Nanobody mutations at a helical site on a shark immunoglobulin domain

The site posed the problem of covering exposed leucine, isoleucine and valine side chains while accommodating the polar groups among them. It lay mainly on two short helical stretches of an Ig-like domain from the heavy chain constant region of the horn shark, Heterodontus francisci. All structures and all effects of mutation were computed, not measured.

Target sequence: PAIKLLPPSIEQVLLEATVTLTCVVSNAPYGVNVSWTQEQKPLKSEIAVQPGEDPDSVISTVDISTQAWLSEAVFYCVVSHQDLPTPLRDSIH

Starting nanobody sequence: EVQLLESGGGLVQAGDSLRLSCAASGRNFIIPIMGWFRQAPGKEREFVAAIIRPKDRTYYADSVKGRFTISRDNAKNTVYLQMNSLKPEDTAIYYCAARALDLDEDPSSLPLKLYWGQGTQVTVSS

A model of the two together, with the target as the first chain:
């Protein structure tokens, strides 16, 4: 499996009070857990069931304030599953 | 309260250049992102370009990449859109937009407020 963390669109950043981060998990086993943090603060944890664009991919999204995104805070997506010996992790700011 | 004022529009011929300016005025404010949108008659408003502080990262719509350049002058709280190689399809009202925090008006607010200018007309004749 592989992980890729996507930023919000520039239009969302300019026009909206909240923006959406997207974590894409490719070749995901069934029932992966996706956890989001801002710096060290937990934001969200879920079993990712939303299909991605590619076969066998799933996505998780989290909404954050536009102000938090523009503050240069670091956001993390962590993917875990019982079939993974170590969790997958990606970050974005 | 923050106010945005566009200038620099006009009538030009295809292939010409224009430079638009958007000046932000007000008291005690921070503007982390500014950008330009445009609207042609009978069409929906579309994104043109944006610039984000502090690293001045720039973004462009595909239709203007390589022809338009967004920049800003921190000392004057002004954003510029240099438009080169203009085409008739660039004809539109160009609007400046900004997300800003007006520290005097709403210091406890978490969301940045969205401000728009009144627009400046750009007309490109063939």
């Amino acid at each position: 499996p592989a992980i890729k963390l996507l930023p919000p669109s520039i239009e969302q950043v300019l026009l909206e009070a909240t923006v959406t981060l997207t974590c894409v998990v490719s070749n995901a086993p069934y029932g992966v857990n996706v956890s989001w943090t801002q710096e060290q603060k937990p934001l969200k944890s879920e079993i990712a069931v939303q299909p991605g664009e590619d076969p066998d991919s799933v996505i998780s999204t989290v909404d954050i304030s536009t102000q938090a995104w523009l503050s240069e805070a670091v956001f993390y997506c962590v993917v875990s599953h019982q079939d993974l010996p170590t969790p997958l992790r990606d970050s974005i700011h | 309260e923050v106010q945005l004022l566009e200038s620099g529009g006009g009538l030009v011929q295809a292939g010409d250049s224009l430079r638009l300016s958007c000046a932000a005025s007000g008291r005690n404010f921070i503007i982390p992102i500014m950008g330009w949108f445009r609207q042609a008659p009978g069409k929906e408003r579309e994104f043109v370009a944006a610039i984000i502080r502090p690293k001045d990262r720039t973004y462009y719509a595909d239709s203007v990449k390589g022809r338009f350049t967004i920049s800003r002058d921190n000392a004057k709280n002004t954003v510029y859109l240099q438009m080169n190689s203009l085409k008739p399809e660039d004809t539109a009202i160009y609007y400046c937009a900004a997300r800003a925090l007006d520290l005097d008006e709403d210091p406890s607010s978490l969301p940045l407020k969205l401000y728009w200018g009144q627009g400046t007309q750009v007309t490109v004749s063939s």

Residues were numbered sequentially along each chain, not by an antibody scheme. Each variant was made from the running best, initially the starting nanobody, and compared with it.

The predicted affinity of the I52Y + P54Q variant came out ahead. In CDR2, Y52 kept the isoleucine's packing on target I10 and L70 and added a hydrogen bond to target W69, while Q54 largely gave up the proline's contact with target E72. Binder R99 also gained a hydrogen bond to the target V13 backbone. Tyrosine, with its ring and hydroxyl, plausibly suited this mixed surface, although neither mutation was tested alone. Both were carried forward.

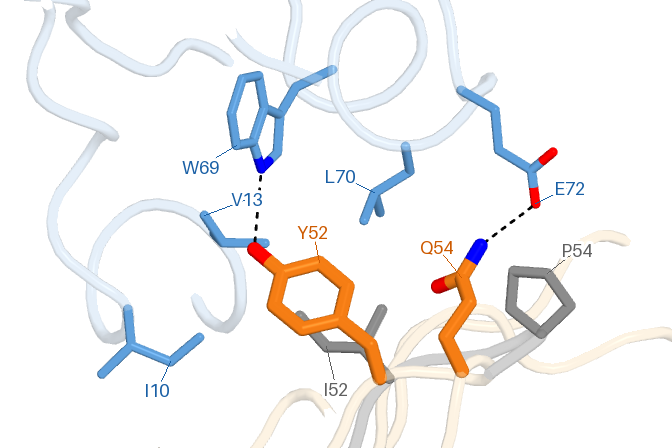
I52Y + P54Q beside target I10, V13, W69, L70 and E72, with old side chains gray, new ones orange and target residues blue. The close-ups each come from a single predicted structure, whose polar contacts are dashed; some don't hold up in repeat predictions, and the text doesn't count them.

With I33V + L114R, modelled affinity rose. The smaller V33 in CDR1 retained target L14 and L70 but released I10 and V13, and binder Y52 now reached V13. In CDR3, R114 packed on target L15 as leucine had and also hydrogen-bonded to its backbone. A long side chain with a donor at its tip may have served both purposes. This variant became the running best.

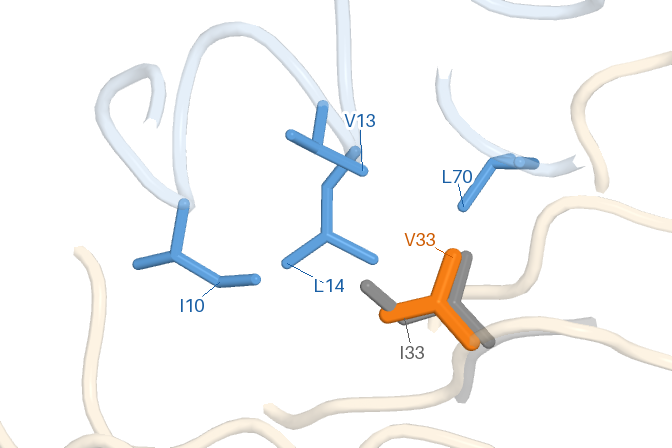
I33V with target I10, V13, L14 and L70.

Applied to this binder, R99S + P111Q was predicted to be detrimental. R99 in CDR3 had packed on target L14 and hydrogen-bonded to the backbone of V13 and E16, whereas serine scarcely reached the surface. Binder R114 shifted its hydrogen bonding from target L15 to V13 and L14. Position 111 remained at the margin of target Q67, and the cost could not be assigned to either mutation.

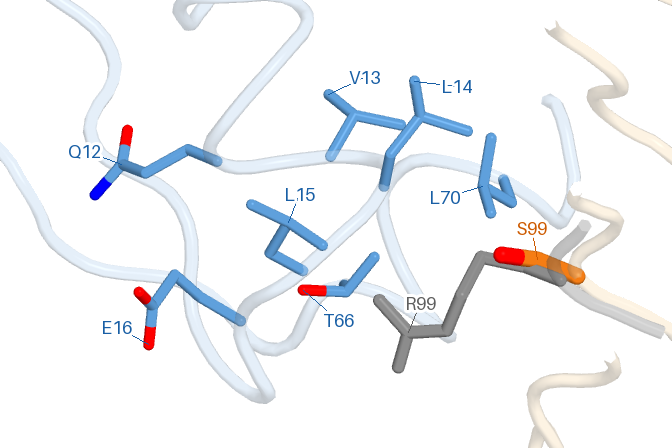
R99S with target Q12 through E16, T66 and L70.

As for Y59W + L112P, the binder was expected to bind worse. W59 in CDR2 kept target I10 and added P7. L112 in CDR3 had packed on target T66, Q67 and L70, with a backbone hydrogen bond to Q67. Proline lost both T66 and that bond, which may have outweighed the tryptophan's wider reach.

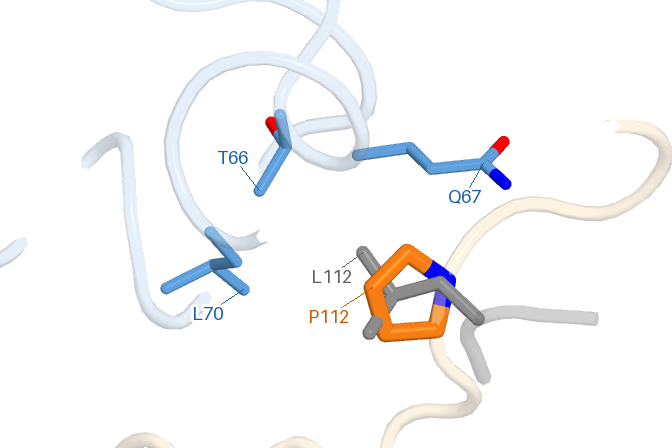
L112P with target T66, Q67 and L70.

Given A50L + R57K in CDR2, predicted binding was greatly diminished. L50 extended the alanine's contact with target I10 to L14, but binder Y52 lost I10, suggesting that the larger side chain crowded its neighbour. Position 57 was peripheral as either arginine, near target W69 and H93, or lysine, near H93.

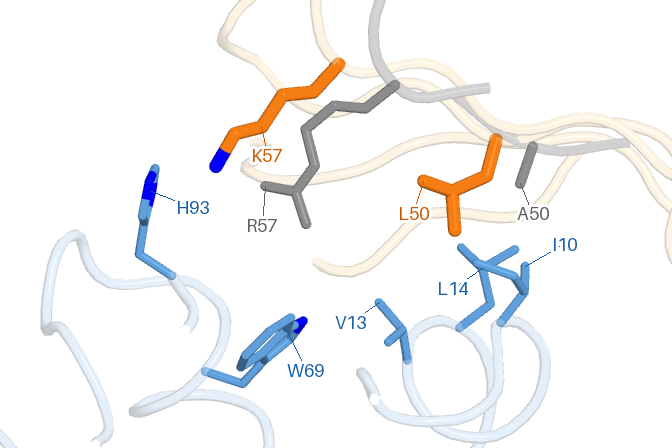
A50L + R57K with target I10, V13, L14, W69 and H93.

The computed affinity of the Y59W + L112H variant fell behind the running best. W59 again reached target P7, but the more polar H112 kept only L70 of the leucine's partners, and binder Y52 lost L70. Poorer coverage of this helix was a plausible cause, though a cost from the recurring tryptophan could not be excluded.

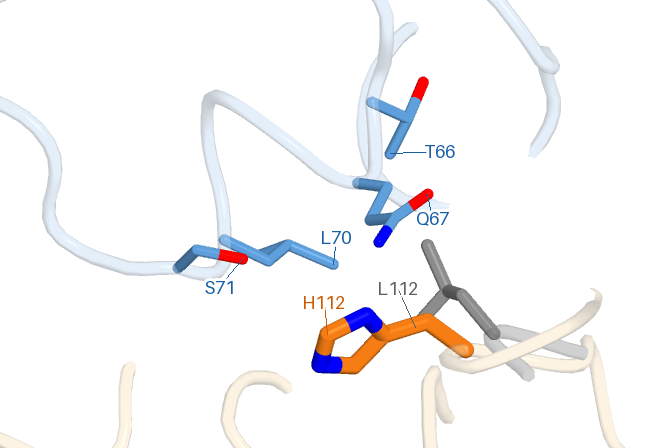
L112H with target T66, Q67, L70 and S71.

With Y59R + R99Y, predicted affinity fell sharply. The mutations removed an aromatic ring from target I10 and an arginine from the backbone of target V13 and E16. No reliable binding arrangement emerged, so the new contacts could not be interpreted.

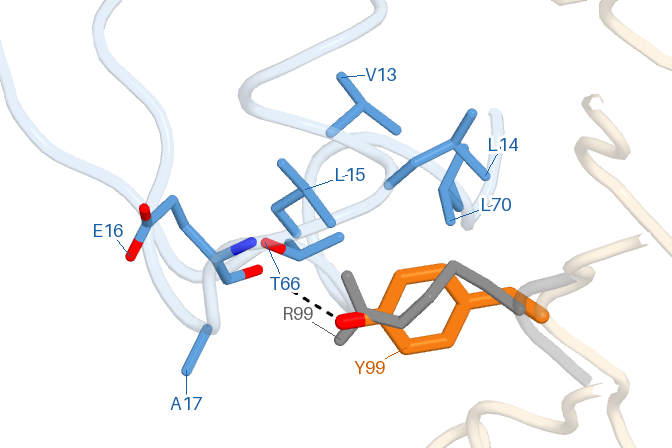
R99Y with target V13 through A17, T66 and L70.

R57Y + L112W was predicted to be highly detrimental. Y57 found no stable partner. W112 kept target Q67 and L70 and hydrogen-bonded to S71, but lost T66 and the backbone bond to Q67. Binder V33, F47 and Y52 also lost packing contacts, as might follow if the bulky indole had displaced the interface.

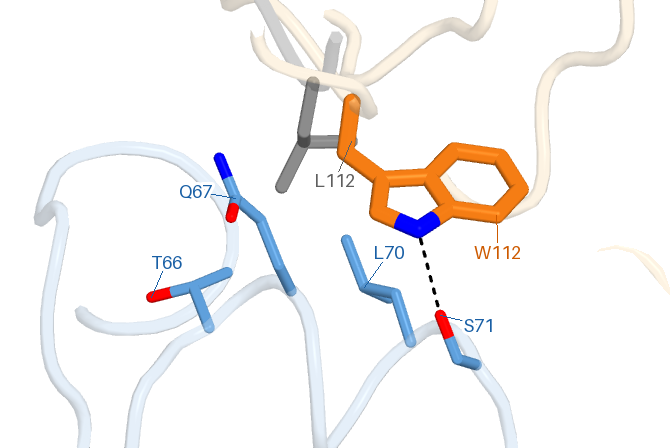
L112W with target T66, Q67, L70 and S71.

As for P32L + L110R, modelled binding was about as good as before. Leucine replaced proline against target L70, exchanging one nonpolar contact for another, while binder V33 lost L70. Position 110 in CDR3, previously marginal, gained a backbone hydrogen bond to target Q67 without net benefit. The running best was retained.

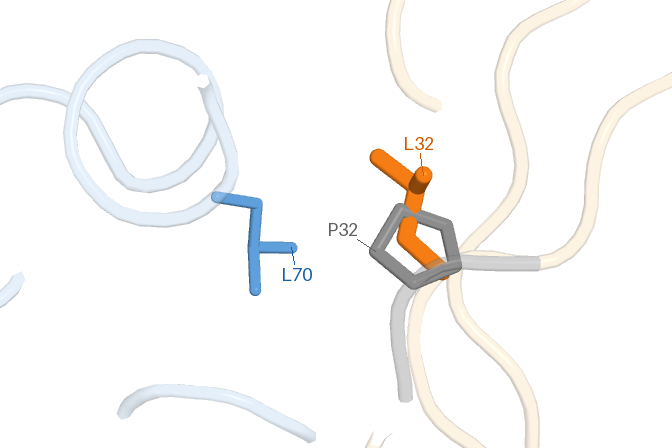
P32L with target L70.

Given R57Y + Y59R, expected binding was diminished. Y57 again made no lasting contact. R59 still packed on target I10, but a flexible, charged side chain may have covered it less well than tyrosine. Binder V33 also lost target L70, and binder F47 lost L14.

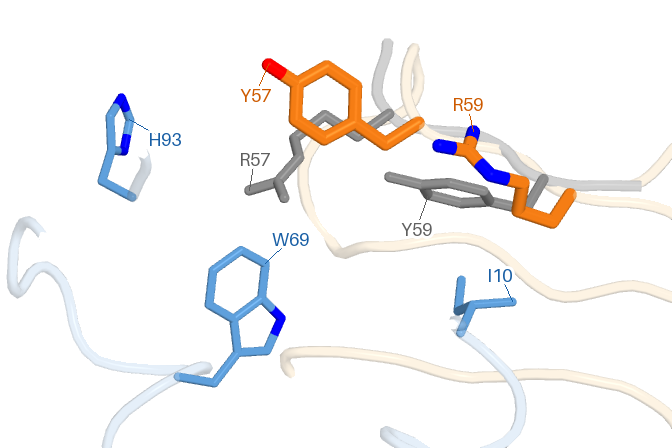
R57Y + Y59R with target I10, W69 and H93.

The predicted affinity of the G35E + R99Y variant came out far behind, with no dependable pose. Glutamate introduced bulk and charge where the CDR1 glycine had lain just beside target L14, a likely mismatch. However, the earlier variant containing Y99 had also lacked a dependable pose, so tyrosine may have contributed.

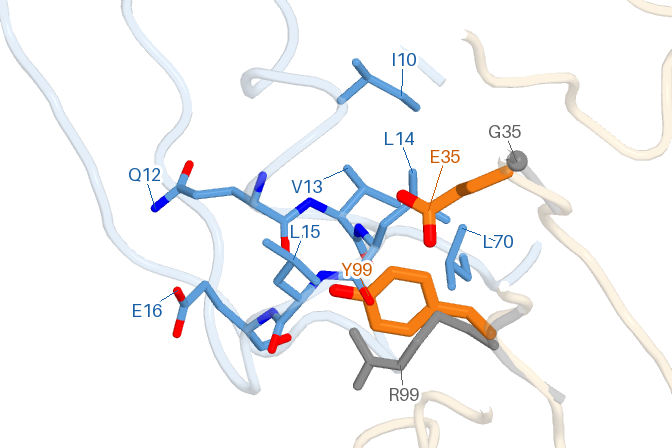
G35E + R99Y laid onto the earlier design's pose, with target I10, Q12 through E16 and L70.

With G35M + L112I, computed affinity dropped steeply. M35 reached target I10, V13 and L14, but binder V33 lost L14, F37 lost L15 and F47 lost E11. The methionine thus appeared to intrude on existing packing. I112, although an isomer of leucine, lost target T66 and the backbone bond to Q67.

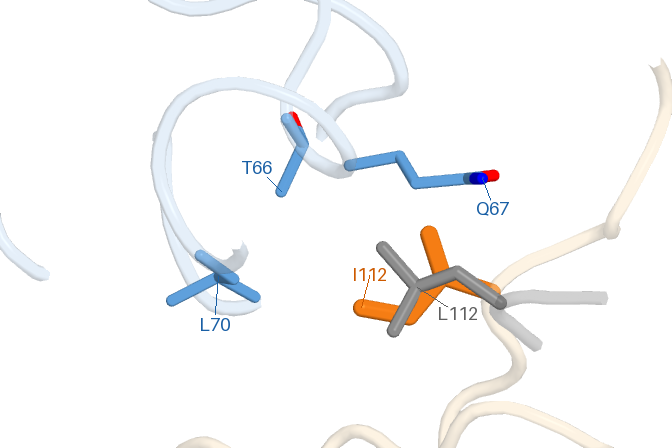
L112I with target T66, Q67 and L70.

Applied to the running best, R99S + L110R was predicted to be neutral, and it was not adopted. Serine again gave up the arginine's contacts, and binder R114 again moved to the backbone of target V13 and L14. A backbone hydrogen bond to target Q67 appeared at R110 as the one from L112 disappeared. These exchanges may have compensated, and they showed that R99 was not indispensable.

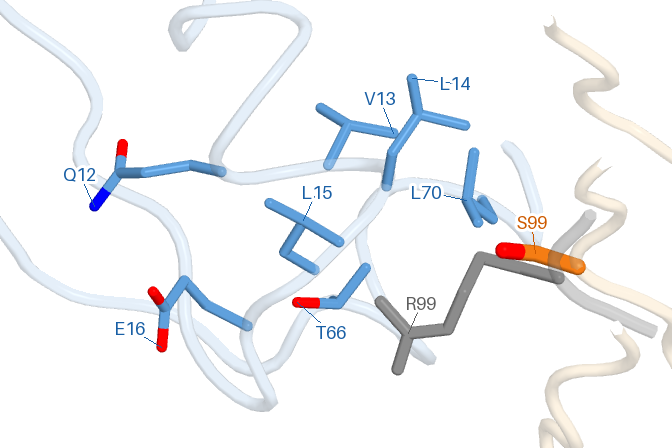
R99S with target Q12 through E16, T66 and L70.

As for Y59V + R114L, the binder was expected to bind less well. V59 still touched target I10, with a smaller side chain. Restoring leucine at 114 preserved packing on target L15 but removed the hydrogen bond to its backbone. Either change could have accounted for the decline.

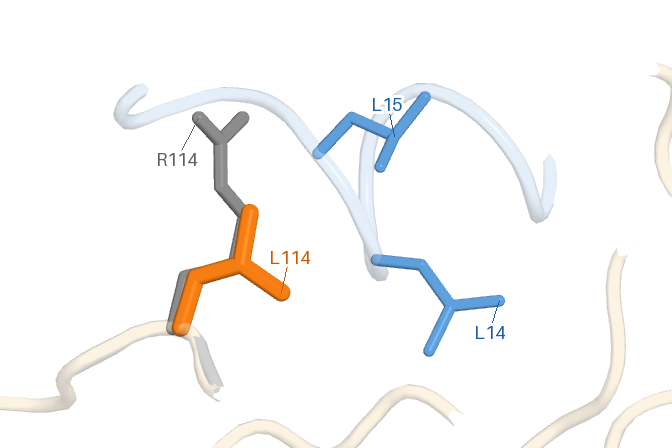
R114L with target L14 and L15.

Given P32L + L110S, predicted binding was essentially unaltered, and the running best stood. L32 again packed on target L70, and S110 only grazed target Q67, as leucine had. Binder L112 lost its backbone bond to Q67, suggesting that this bond mattered little by itself.

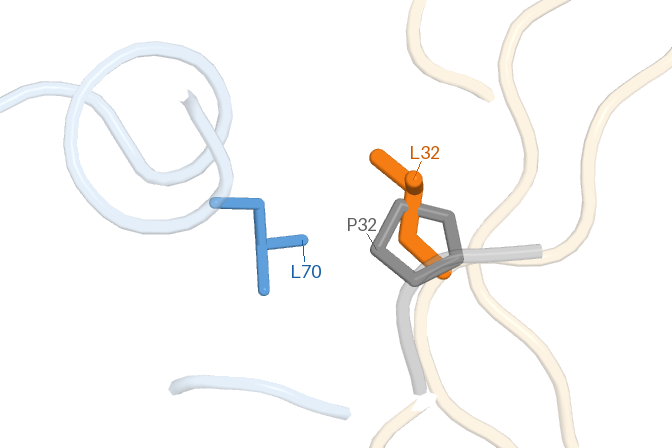
P32L with target L70.

The modelled affinity of the P111D + R114K variant came out even, leaving the running best in place. D111 stayed on the fringe of target Q67. Lysine reproduced both the arginine's packing on target L15 and its hydrogen bond to that backbone, consistent with either long donor being adequate.

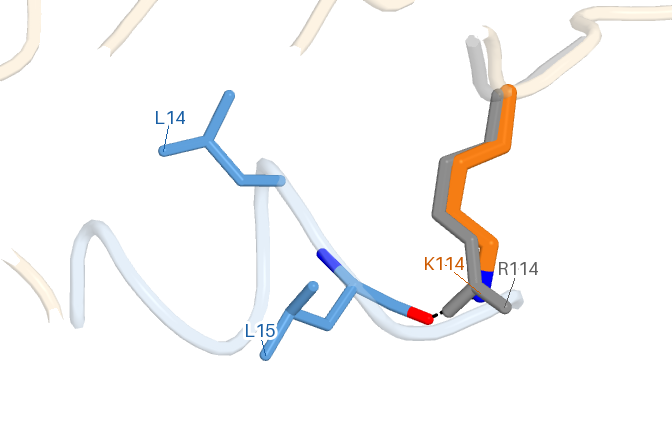
R114K with target L14 and L15.

With Y52P + R114V, predicted affinity fell greatly. Proline retained none of the tyrosine's contacts with target I10, V13, W69 and L70. V114 packed on target L15 but had no side-chain donor for its backbone. The variant thus lost interactions at both positions, probably explaining the size of the decline.

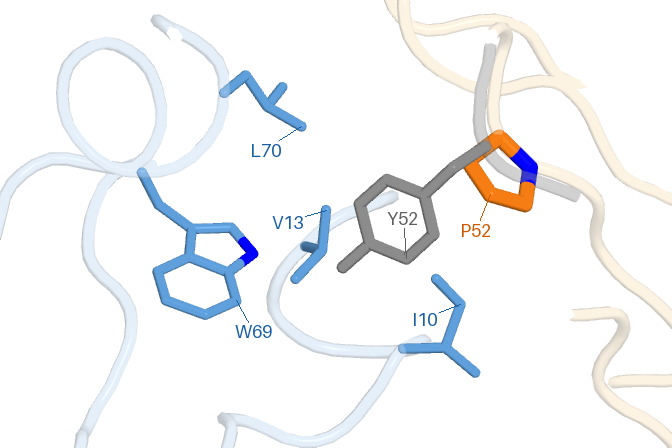
Y52P with target I10, V13, W69 and L70.

The best design overall carried I33V + I52Y + P54Q + L114R. It was predicted to bind far better than the starting nanobody, although its modelled interface was only moderately certain.

Final nanobody sequence: EVQLLESGGGLVQAGDSLRLSCAASGRNFIIPVMGWFRQAPGKEREFVAAIYRQKDRTYYADSVKGRFTISRDNAKNTVYLQMNSLKPEDTAIYYCAARALDLDEDPSSLPLKRYWGQGTQVTVSS

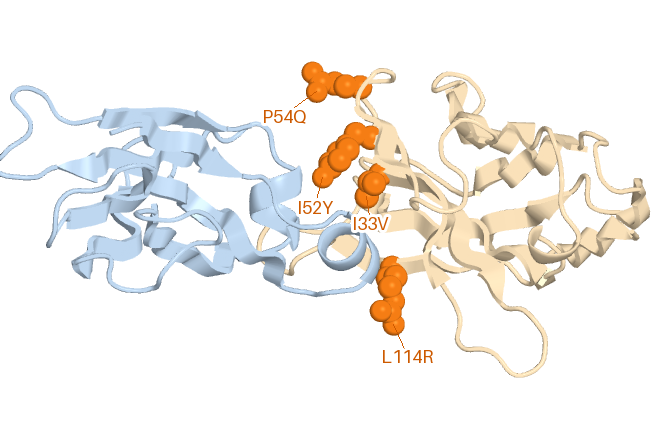
The final complex, with the target pale blue, the binder pale orange and side chains differing from the start as orange spheres.

The predictions favored close nonpolar coverage of target I10, V13, L14, L15 and L70, supplemented by hydrogen bonds. Binder Y52 bridged the two helices and bonded to target W69, while L112 fitted against target T66, Q67 and L70. Binder V33 covered target L14 and L70, Y59 covered I10, and framework F37, F47 and W116 lined the first helix. Arginine or lysine at binder position 114 supplied a donor to the target backbone, as did R99, although serine there was tolerated in one pairing. Binder position 32 accepted proline or leucine, and peripheral position 110 accepted polar residues.

Because mutations came in pairs, individual liabilities remained inferences. The predictions nevertheless favored keeping binder G35 and A50 small, retaining Y59 and L112, and avoiding proline at 52, tyrosine at 57 or 99, and purely nonpolar side chains at 114. Larger side chains that gained contacts while disturbing their neighbours' packing brought no predicted advantage.